# Side-chain swaps in a minibinder against a Planctomycetaceae protein

The target was a carboxypeptidase regulatory-like domain-containing protein from Planctomycetaceae.

Target sequence: MASRFFCVLSLLFLTACGSADEKRDELKTFPTWGTVKIKGKTVPGISVVFFPEGQTSGQGGRGTTDESGQFILRYQDGRDGVPPGSYRVLFEHFVMPDGSKVPESEFPADVGAINQLPHKFSDFGTSPFKATVPEGGTADLEFDLK

Starting binder sequence: EELRRFSREELIEIFERLFNAYKELLGEKDAEFDEERLERFLDARGINYEDISFSMIFSLMYLYAYAMFFQ

The predicted pose of the binder on its target:
């Protein structure tokens, strides 16, 4: 039974493998940052993921908002920023059960943290948020989550 | 009459096969698929197995693999 579903997934895996370029050192990344608000208020501790869309190269990047609601992206190998292109932007806001911040060195699921945002904001099929990163980067991205 | 959603056991096997495929593609040697950790991953997001559609599988696996491999 399960092997039939695996065949479908294998086709998608082959497509991703054929289009992916694993030469991390050859991709240029550019500084990328912005601000996140929830209902008009800046919120620290929001996880921001830029997922590559369309013809965009690379693996995308992520950051977390600071006390001013500002995030700075890092590429998956730790370089600053991401390659230029179009991105679907995903958001999660994990909070410990007692309302405190998730420790920086912990993954939220491992310590019982719960995402305070609707799942649709962290699914690239349903997220309404998009960004374009130009050559040279950008510092003016703004997102207001409702 | 309607397209059937995956059972819990089918989804766990799909996630395990995808996890191992990503592990091999990315050259990871030490990470092991962990069903309990996948349960916590889904629980932290408020997602039950019966609510996972076919289209959600790839988003969830991307986020799971990112969390497991790039700490």
């Amino acid at each position: 039974m399960a092997s039939r579903f695996f065949c479908v997934l294998s086709l998608l895996f082959l497509t991703a493998c054929g289009s992916a370029d694993e030469k991390r050192d050859e991709l240029k990344t550019f500084p990328t940052w912005g601000t996140v608000k929830i209902k008009g208020k800046t919120v620290p501790g929001i996880s921001v993921v830029f997922f590559p869309e369309g013809q965009t190269s690379g693996q995308g990047g992520r950051g977390t908002t600071d006390e001013s609601g500002q995030f700075i992206l890092r590429y998956q190998d730790g370089r600053d920023g991401v390659p230029p292109g179009s991105y679907r932007v995903l958001f999660e806001h994990f909070v410990m059960p007692d309302g405190s911040k998730v420790p920086e060195s912990e993954f939220p699921a491992d310590v019982g943290a719960i995402n305070q945002l609707p799942h649709k904001f962290s699914d690239f099929g349903t997220s309404p948020f998009k960004a374009t990163v130009p050559e040279g980067g950008t510092a003016d991205l703004e997102f207001d989550l409702k | 009459e309607e397209l059937r959603r995956f059972s819990r056991e089918e989804l766990i096997e799909i996630f395990e096969r995808l996890f191992n495929a990503y592990k091999e593609l990315l050259g990871e040697k030490d990470a092991e698929f962990d069903e309990e950790r996948l349960e916590r991953f889904l629980d932290a997001r408020g997602i039950n197995y019966e609510d996972i559609s076919f289209s959600m599988i790839f988003s969830l696996m991307y986020l799971y693999a990112y969390a497991m491999f790039f700490q």

Every structure and binding outcome described here was predicted by computation, and none was measured.

## Mutant 1

Swapping binder Ser59 to Tyr and Leu60 to Ser, both in helix 3, was predicted to impair binding, so the starting design remained the baseline. Ser59 had hydrogen-bonded to target Asp123 and rested against target Phe124, whereas Leu60 had no consistent contact. The mutant could not be placed reliably. Tyrosine may have been too bulky, or losing the leucine may have weakened the binder's fold.

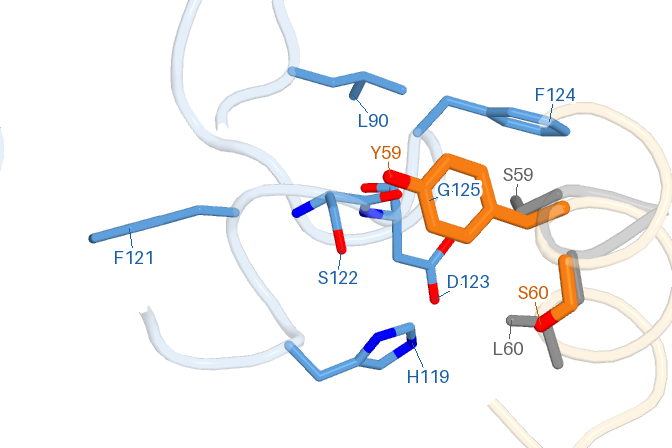
Ser59 to Tyr and Leu60 to Ser, overlaid on the earlier pose near target Asp123 and Phe124, with old side chains gray, new ones orange and target residues blue. The close-ups each come from a single predicted structure, whose polar contacts are dashed; the description keeps to bonds found in a majority of the models.

## Mutant 2

Predicted affinity was essentially unchanged by Phe6 to Val and Leu26 to Val, and neither was kept. Binder loop position 6 lost its packing against target Phe5, suggesting that this aromatic contact was dispensable. Position 26, in helix 1, exchanged a glancing contact with target Glu22 for one with target Gln59.

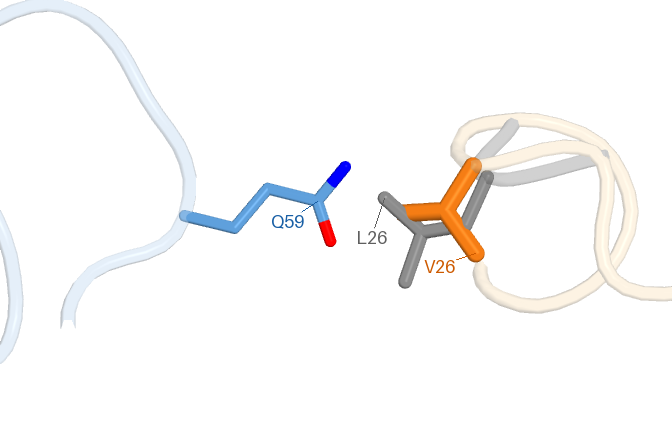
Leu26 to Val beside target Gln59, with the old binder overlaid on the new pose.

## Mutant 3

With Glu10 to Arg and Ile47 to Leu, the design ranked about level with the baseline, which was retained. Position 10, in helix 1, made no lasting target contact with either charge. Although the pose shifted, leucine at loop position 47 lay against target His119, as the similarly sized isoleucine had.

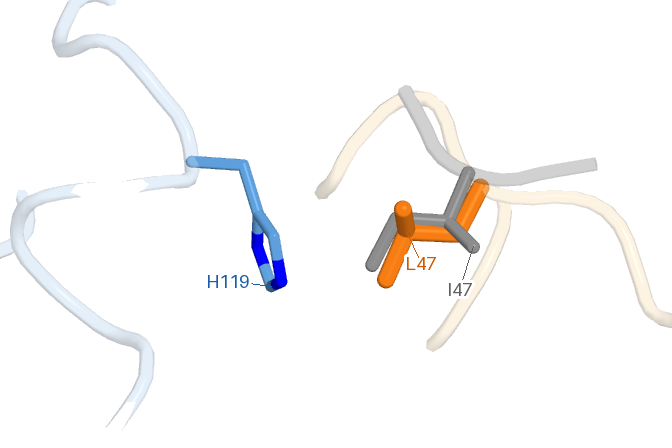
Ile47 to Leu beside target His119.

## Mutant 4

Ala44 to Val and Leu63 to Gln were expected to reduce affinity and were discarded. Ala44, in helix 2, had nestled against target Phe94 and Ala109, with a hydrogen bond between its backbone and that of target Asn115. Leu63, in helix 3, had only grazed the target. No dependable pose emerged, but a branched valine might crowd that close backbone approach, and glutamine might disturb hydrophobic packing.

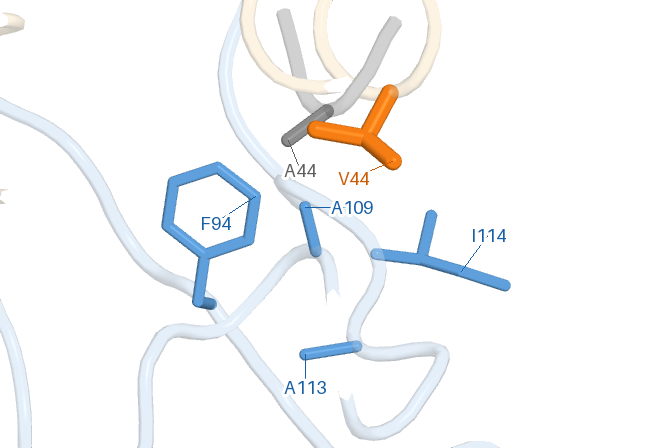
Ala44 to Val among target Phe94, Ala109, Ala113 and Ile114.

## Mutant 5

The pair Glu13 to Gln and Arg45 to Asn ranked worse and was dropped. Glu13, in helix 1, had no regular target partner, but Arg45, in helix 2, had formed a salt bridge with target Glu92 and packed against target Phe94. The mutant's placement was uncertain. A short, neutral asparagine cannot supply that salt bridge, making it the likelier cause.

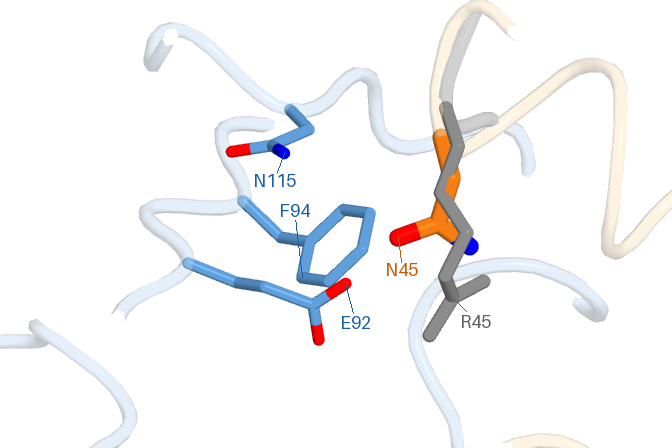
Arg45 to Asn, overlaid on the earlier pose near target Glu92, Phe94 and Asn115.

## Mutant 6

Predicted affinity was far higher after Gly46 to Arg and Met56 to Arg, and this mutant became the baseline. Where the loop glycine had made no stable contact, Arg46 packed against target Ile114 and hydrogen-bonded to the backbone of target Asn115, while its own backbone bonded to target His119. In helix 3, Met56 had merely brushed target His119 and Asp123. Arg56 packed against both and hydrogen-bonded to the side chain and backbone of target Ser122.

Elsewhere, binder Ser55 gained a hydrogen bond to target Asp123, while some packing was lost, including that of binder Ile47 on target His119. Arginine's long stem and hydrogen-donating tip appeared to suit both sites, though the two contributions could not be separated.

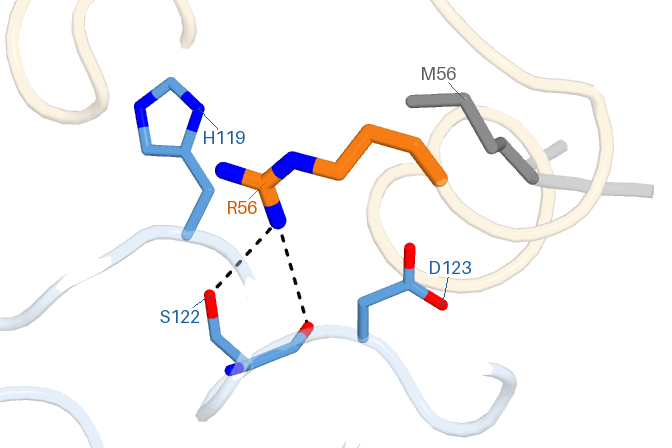
Met56 to Arg beside target His119, Ser122 and Asp123.

## Mutant 7

Arg56 to Ala and Met61 to Val, both in helix 3, were predicted to destabilize the complex and were rejected. Ala56 offered only a backbone hydrogen bond to target Asp123, giving up the contacts with target His119 and Ser122. Val61 lost methionine's packing against target Leu9, and the pose moved. Both replacements were probably too short to reach their partners.

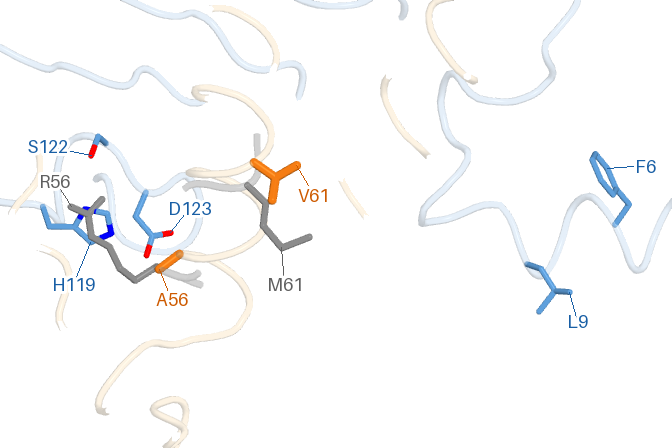
Arg56 to Ala and Met61 to Val with target Leu9, His119, Ser122 and Asp123.

## Mutant 8

Combining Asp43 to Ala with Ala67 to Val lowered predicted affinity, so the baseline stood. Position 43, in helix 2, still skimmed target Ile114, while position 67, in helix 3, lost faint contacts with target Arg62 and Phe107. These small changes did not readily explain the result. Indirect losses, including the bond from binder Arg56 to the backbone of target Ser122, may have mattered.

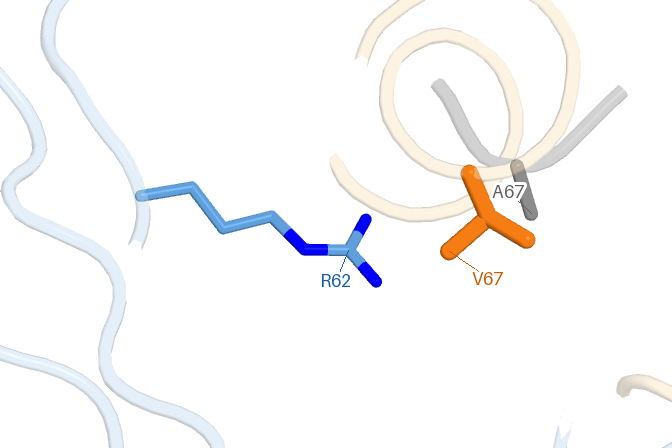
Ala67 to Val near target Arg62.

## Mutant 9

The helix 3 swaps Phe58 to Trp and Met61 to Ile ranked worse and were not adopted. Phe58 had packed against target Phe5, Leu9 and Phe124, but tryptophan kept only the last. Ile61 scarcely reached target Leu9, and binder Ser55 and Arg56 lost hydrogen bonding. This hydrophobic patch seemed to require a particular shape, which a larger ring and a branched chain together matched poorly.

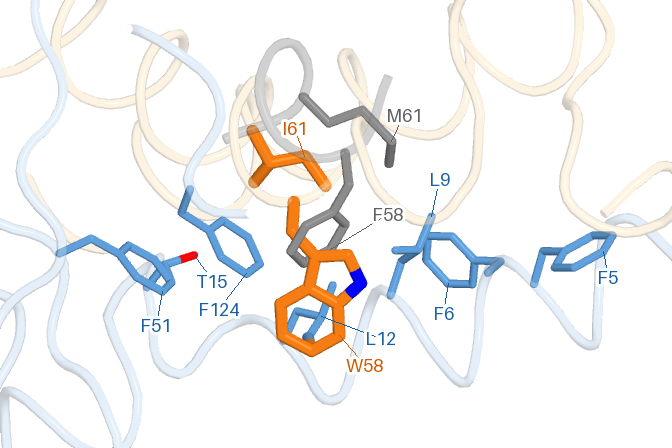
Phe58 to Trp and Met61 to Ile with target Phe5, Leu9, Phe51 and Phe124.

## Mutant 10

Arg17 to Asp and Leu25 to Phe, both in helix 1, had little effect on predicted binding and were not retained. Position 17 moved its packing from target Phe6 to target Ser3, and position 25 traded packing on target Leu14 for a marginal contact with target Asp21. The tolerance of a charge reversal and a larger side chain suggested loose requirements here.

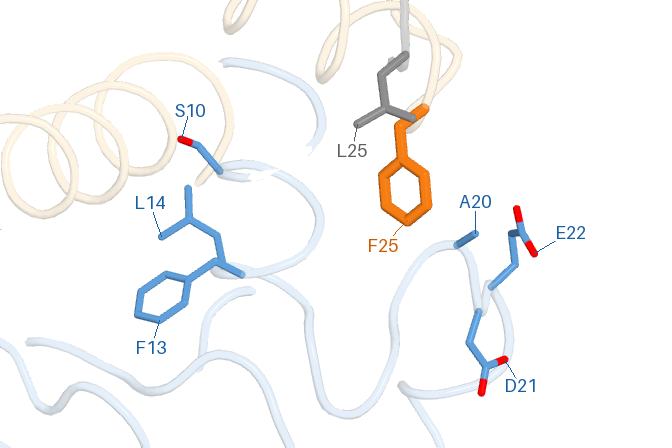
Leu25 to Phe near target Phe13, Leu14 and Asp21.

## Mutant 11

Ser59 to Thr and Tyr66 to Trp, both in helix 3, were predicted to improve binding and joined Arg46 and Arg56 in the baseline. Threonine preserved serine's hydrogen bond to the backbone of target Phe124 and packed against target Asp123 instead of Phe124. Tyr66 had lain against target Arg62 and Gln76, and tryptophan extended this to target Gln59, Gly60, Gly61 and Tyr75.

A broad indole plausibly suited this glycine-containing stretch, where the backbone is accessible. Threonine, unlike the earlier tyrosine at 59, kept a hydroxyl close to the helix with little added bulk. Neither swap was tested alone.

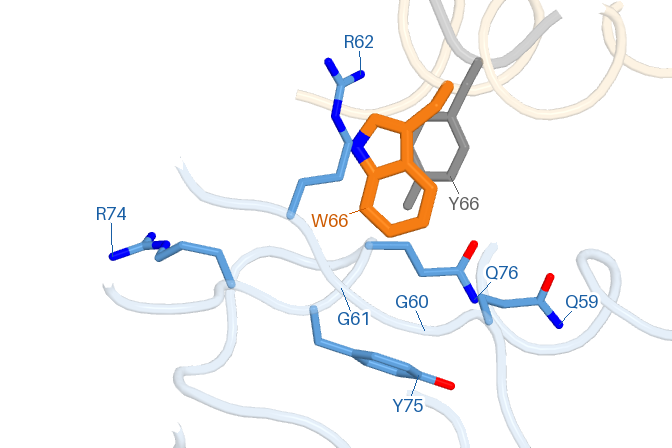
Tyr66 to Trp against target Gln59, Gly60, Gly61, Arg62, Tyr75 and Gln76.

## Mutant 12

Predicted affinity was far lower with Phe41 to Leu and Arg46 to Asn, and both were discarded. Position 41, in helix 2, grazed target Ala109 before and after. Arg46 had packed against target Ile114 and His119 and hydrogen-bonded to the backbones of target Asn115 and Leu117, whereas asparagine lost those bonds and retained only slight contact. Polarity without arginine's reach was apparently insufficient, although Leu41 could also have affected the fold.

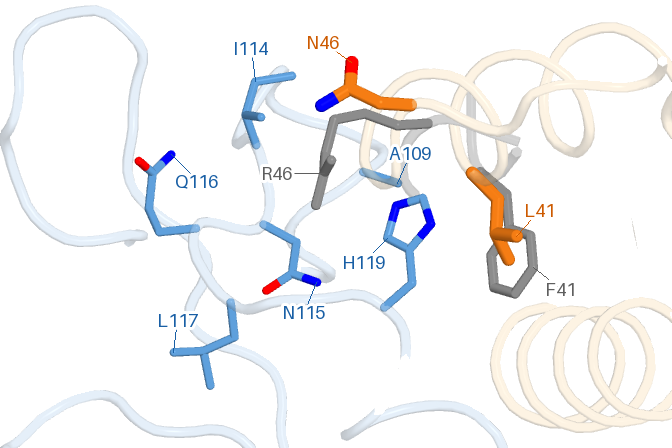
Arg46 to Asn and Phe41 to Leu with target Ala109, Ile114, Asn115, Leu117 and His119.

## Mutant 13

Arg40 to Leu and Tyr62 to Met were expected to reduce affinity sharply, leaving the baseline in place. In helix 2, Leu40 forfeited the salt bridge to target Asp110 and most contact with target Ala109. In helix 3, Met62 still met target Phe51 but lost packing on target Val49 and the hydrogen bond to the backbone of target Gln59. The pose also shifted. Each swap removed a polar anchor, so either could have been responsible.

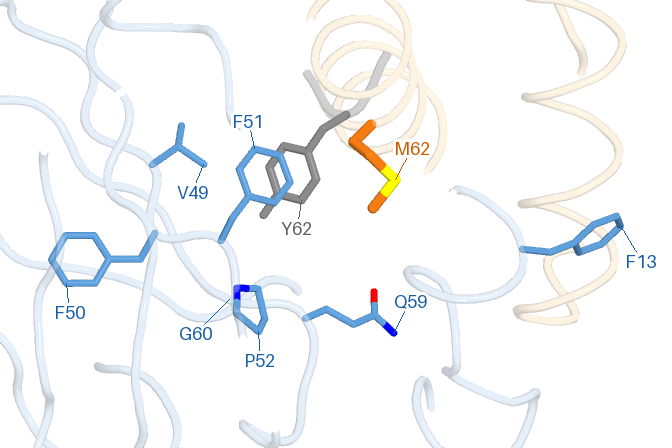
Tyr62 to Met near target Val49, Phe51 and Gln59.

## Mutant 14

The mutant carrying Glu24 to Asp and Phe70 to Tyr ranked about the same and was set aside. Position 24, in helix 1, stayed out of regular contact. Either ring at loop position 70 packed against target Gln76, with no hydrogen bond from the added hydroxyl. Binder Phe58 lost its contact with target Phe51 at no evident cost.

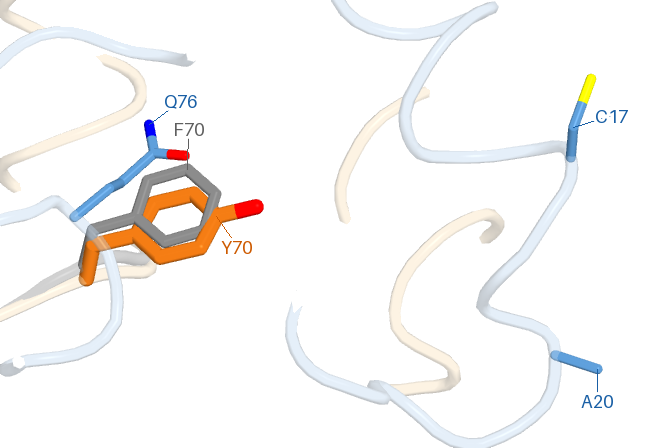
Phe70 to Tyr near target Cys17, Ala20 and Gln76.

## Mutant 15

Leu26 to Phe and Arg56 to Glu were predicted to destabilize the complex greatly and were rejected. Glu56 hydrogen-bonded to target His119, but lost the bonds to target Ser122 and brought a negative charge close to target Asp123. Phe26 gained packing on target Gln59 and Gln76. Repulsion and lost hydrogen bonds probably outweighed that gain, consistent with the poorer ranking of designs with methionine or alanine at 56.

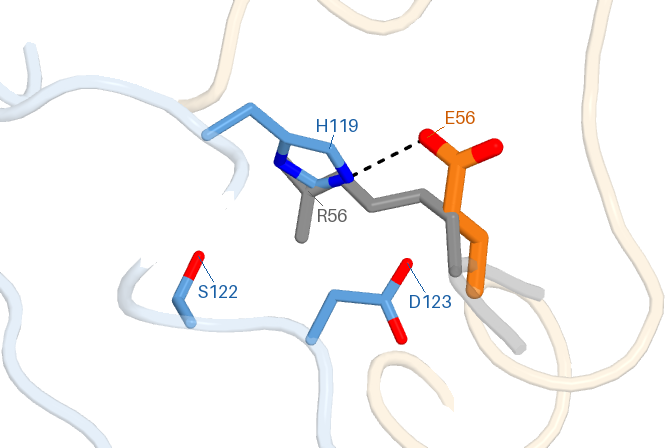
Arg56 to Glu beside target His119, Ser122 and Asp123.

## Mutant 16

No clear change in predicted affinity followed Phe15 to Ile and Ile47 to Val, so the baseline was kept. Position 15, in helix 1, had no persistent target contact, and Val47 only brushed target His119. Binder Arg46 lost its packing on that histidine, perhaps offset by new contacts such as a hydrogen bond from binder Tyr22 to target Gln59.

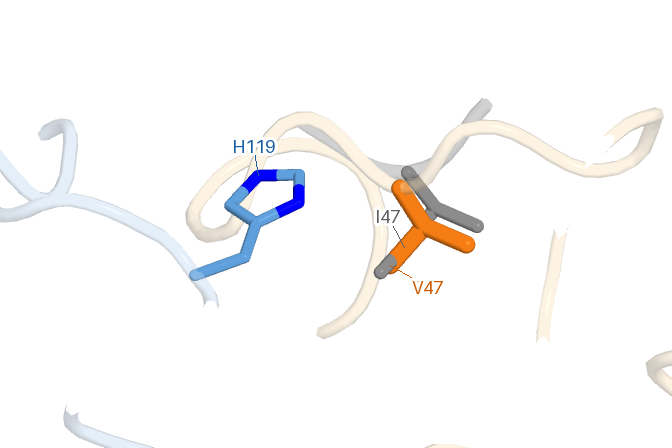
Ile47 to Val beside target His119.

## Mutant 17

Glu24 to Asp and Asp51 to Glu left the ranking much as it was and were not carried forward. Neither the helix 1 position nor the loop position engaged the target consistently, before or after, and both swaps preserved the negative charge.

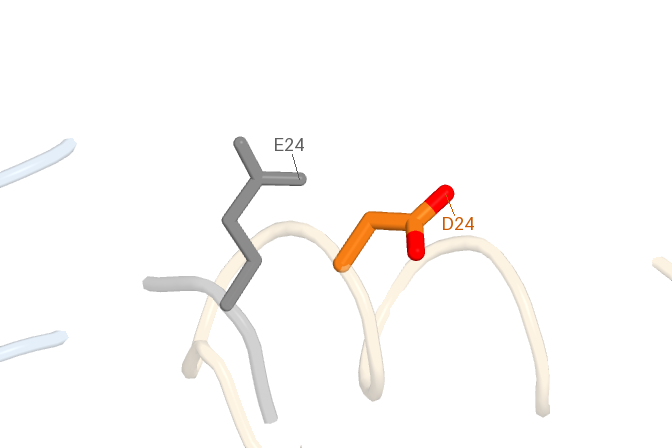
Glu24 to Asp, with no target residue near enough to be drawn.

## Mutant 18

Together, Leu26 to Ile and Ala44 to Ile were predicted to impair binding and were dropped. Ile26 lost a faint contact with target Asp21. Ile44 kept alanine's contacts and added target Pro108, Ala113 and Ile114, while binder Arg46 lost its packing on target His119. The wider contact thus brought no net benefit. Taken with the earlier valine, this suggested that branched side chains fit poorly at 44, although neither was tested alone.

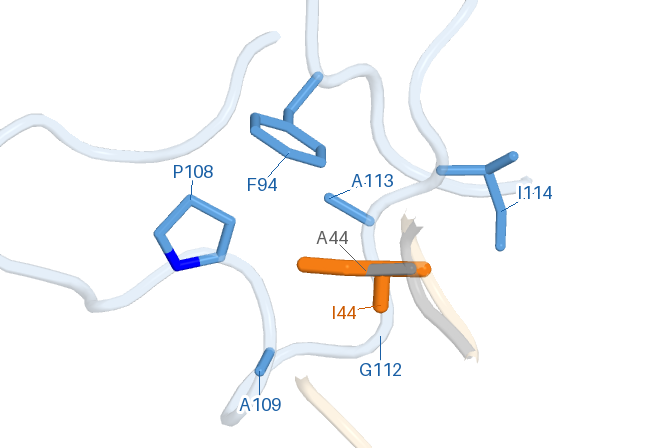
Ala44 to Ile among target Phe94, Pro108, Ala109, Ala113 and Ile114.

## Mutant 19

Expected affinity held roughly steady with Ile14 to Val and Arg17 to His, both in helix 1, and the baseline stayed. Val14 kept its packing on target Phe6, adding target Leu9 and a backbone hydrogen bond to target Ser10. His17 packed against target Cys7, replacing arginine's weak contacts nearby. Binder Phe58, however, lost contact with target Phe51 and Phe124, possibly cancelling these gains.

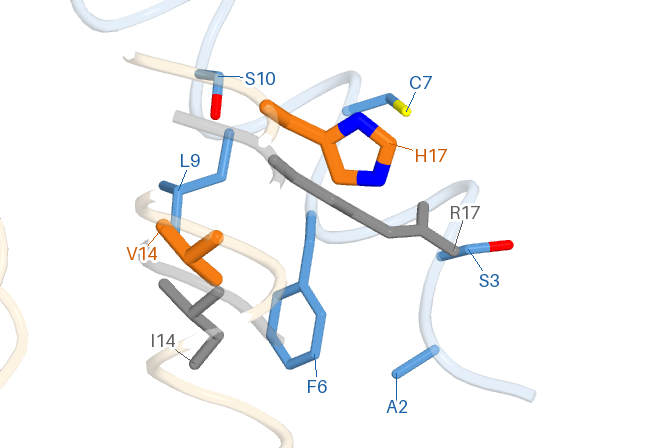
Ile14 to Val and Arg17 to His near target Phe6, Cys7, Leu9 and Ser10.

## Final design and the target's preferences

The best design was mutant 11, carrying Gly46 to Arg, Met56 to Arg, Ser59 to Thr and Tyr66 to Trp. It ranked far better than the starting design, and its interface was predicted with confidence.

Final binder sequence: EELRRFSREELIEIFERLFNAYKELLGEKDAEFDEERLERFLDARRINYEDISFSRIFTLMYLYAWAMFFQ

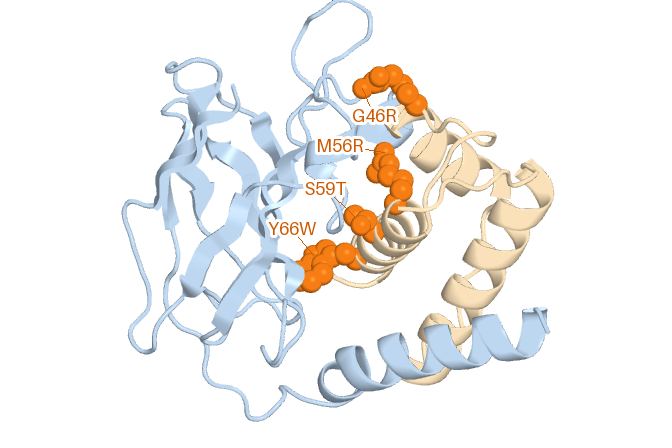
The whole final complex, with the target pale blue, the binder pale orange and side chains that differ from the start as orange spheres.

The predictions favored an interface carried by helix 2, the following loop and helix 3, although the paired swaps left individual roles inferred. They favored arginines at binder positions 37 and 40 opposite target Asp110, and at 45 opposite target Glu92. Arginine's reach and hydrogen bonding also suited position 46, along the backbone of target Asn115 and Leu117, and position 56, beside target Ser122 and Asp123.

Small residues were preferred where the chains approached closely: alanine at binder position 44, and threonine or serine at 59. The remaining helix 3 contacts favored Phe58 and Met61 against the hydrophobic patch around target Leu9, Tyr62 for both packing and hydrogen bonding, and Trp66 across target Gln59 through Arg62.

The predictions disfavored an acidic residue near target Asp123, shorter replacements for the arginines at 40, 45, 46 and 56, branching at 44 or 61, much larger residues at 58 or 59, and loss of the tyrosine at 62. Helix 1 tolerated many swaps, but showed no clear predicted benefit from them.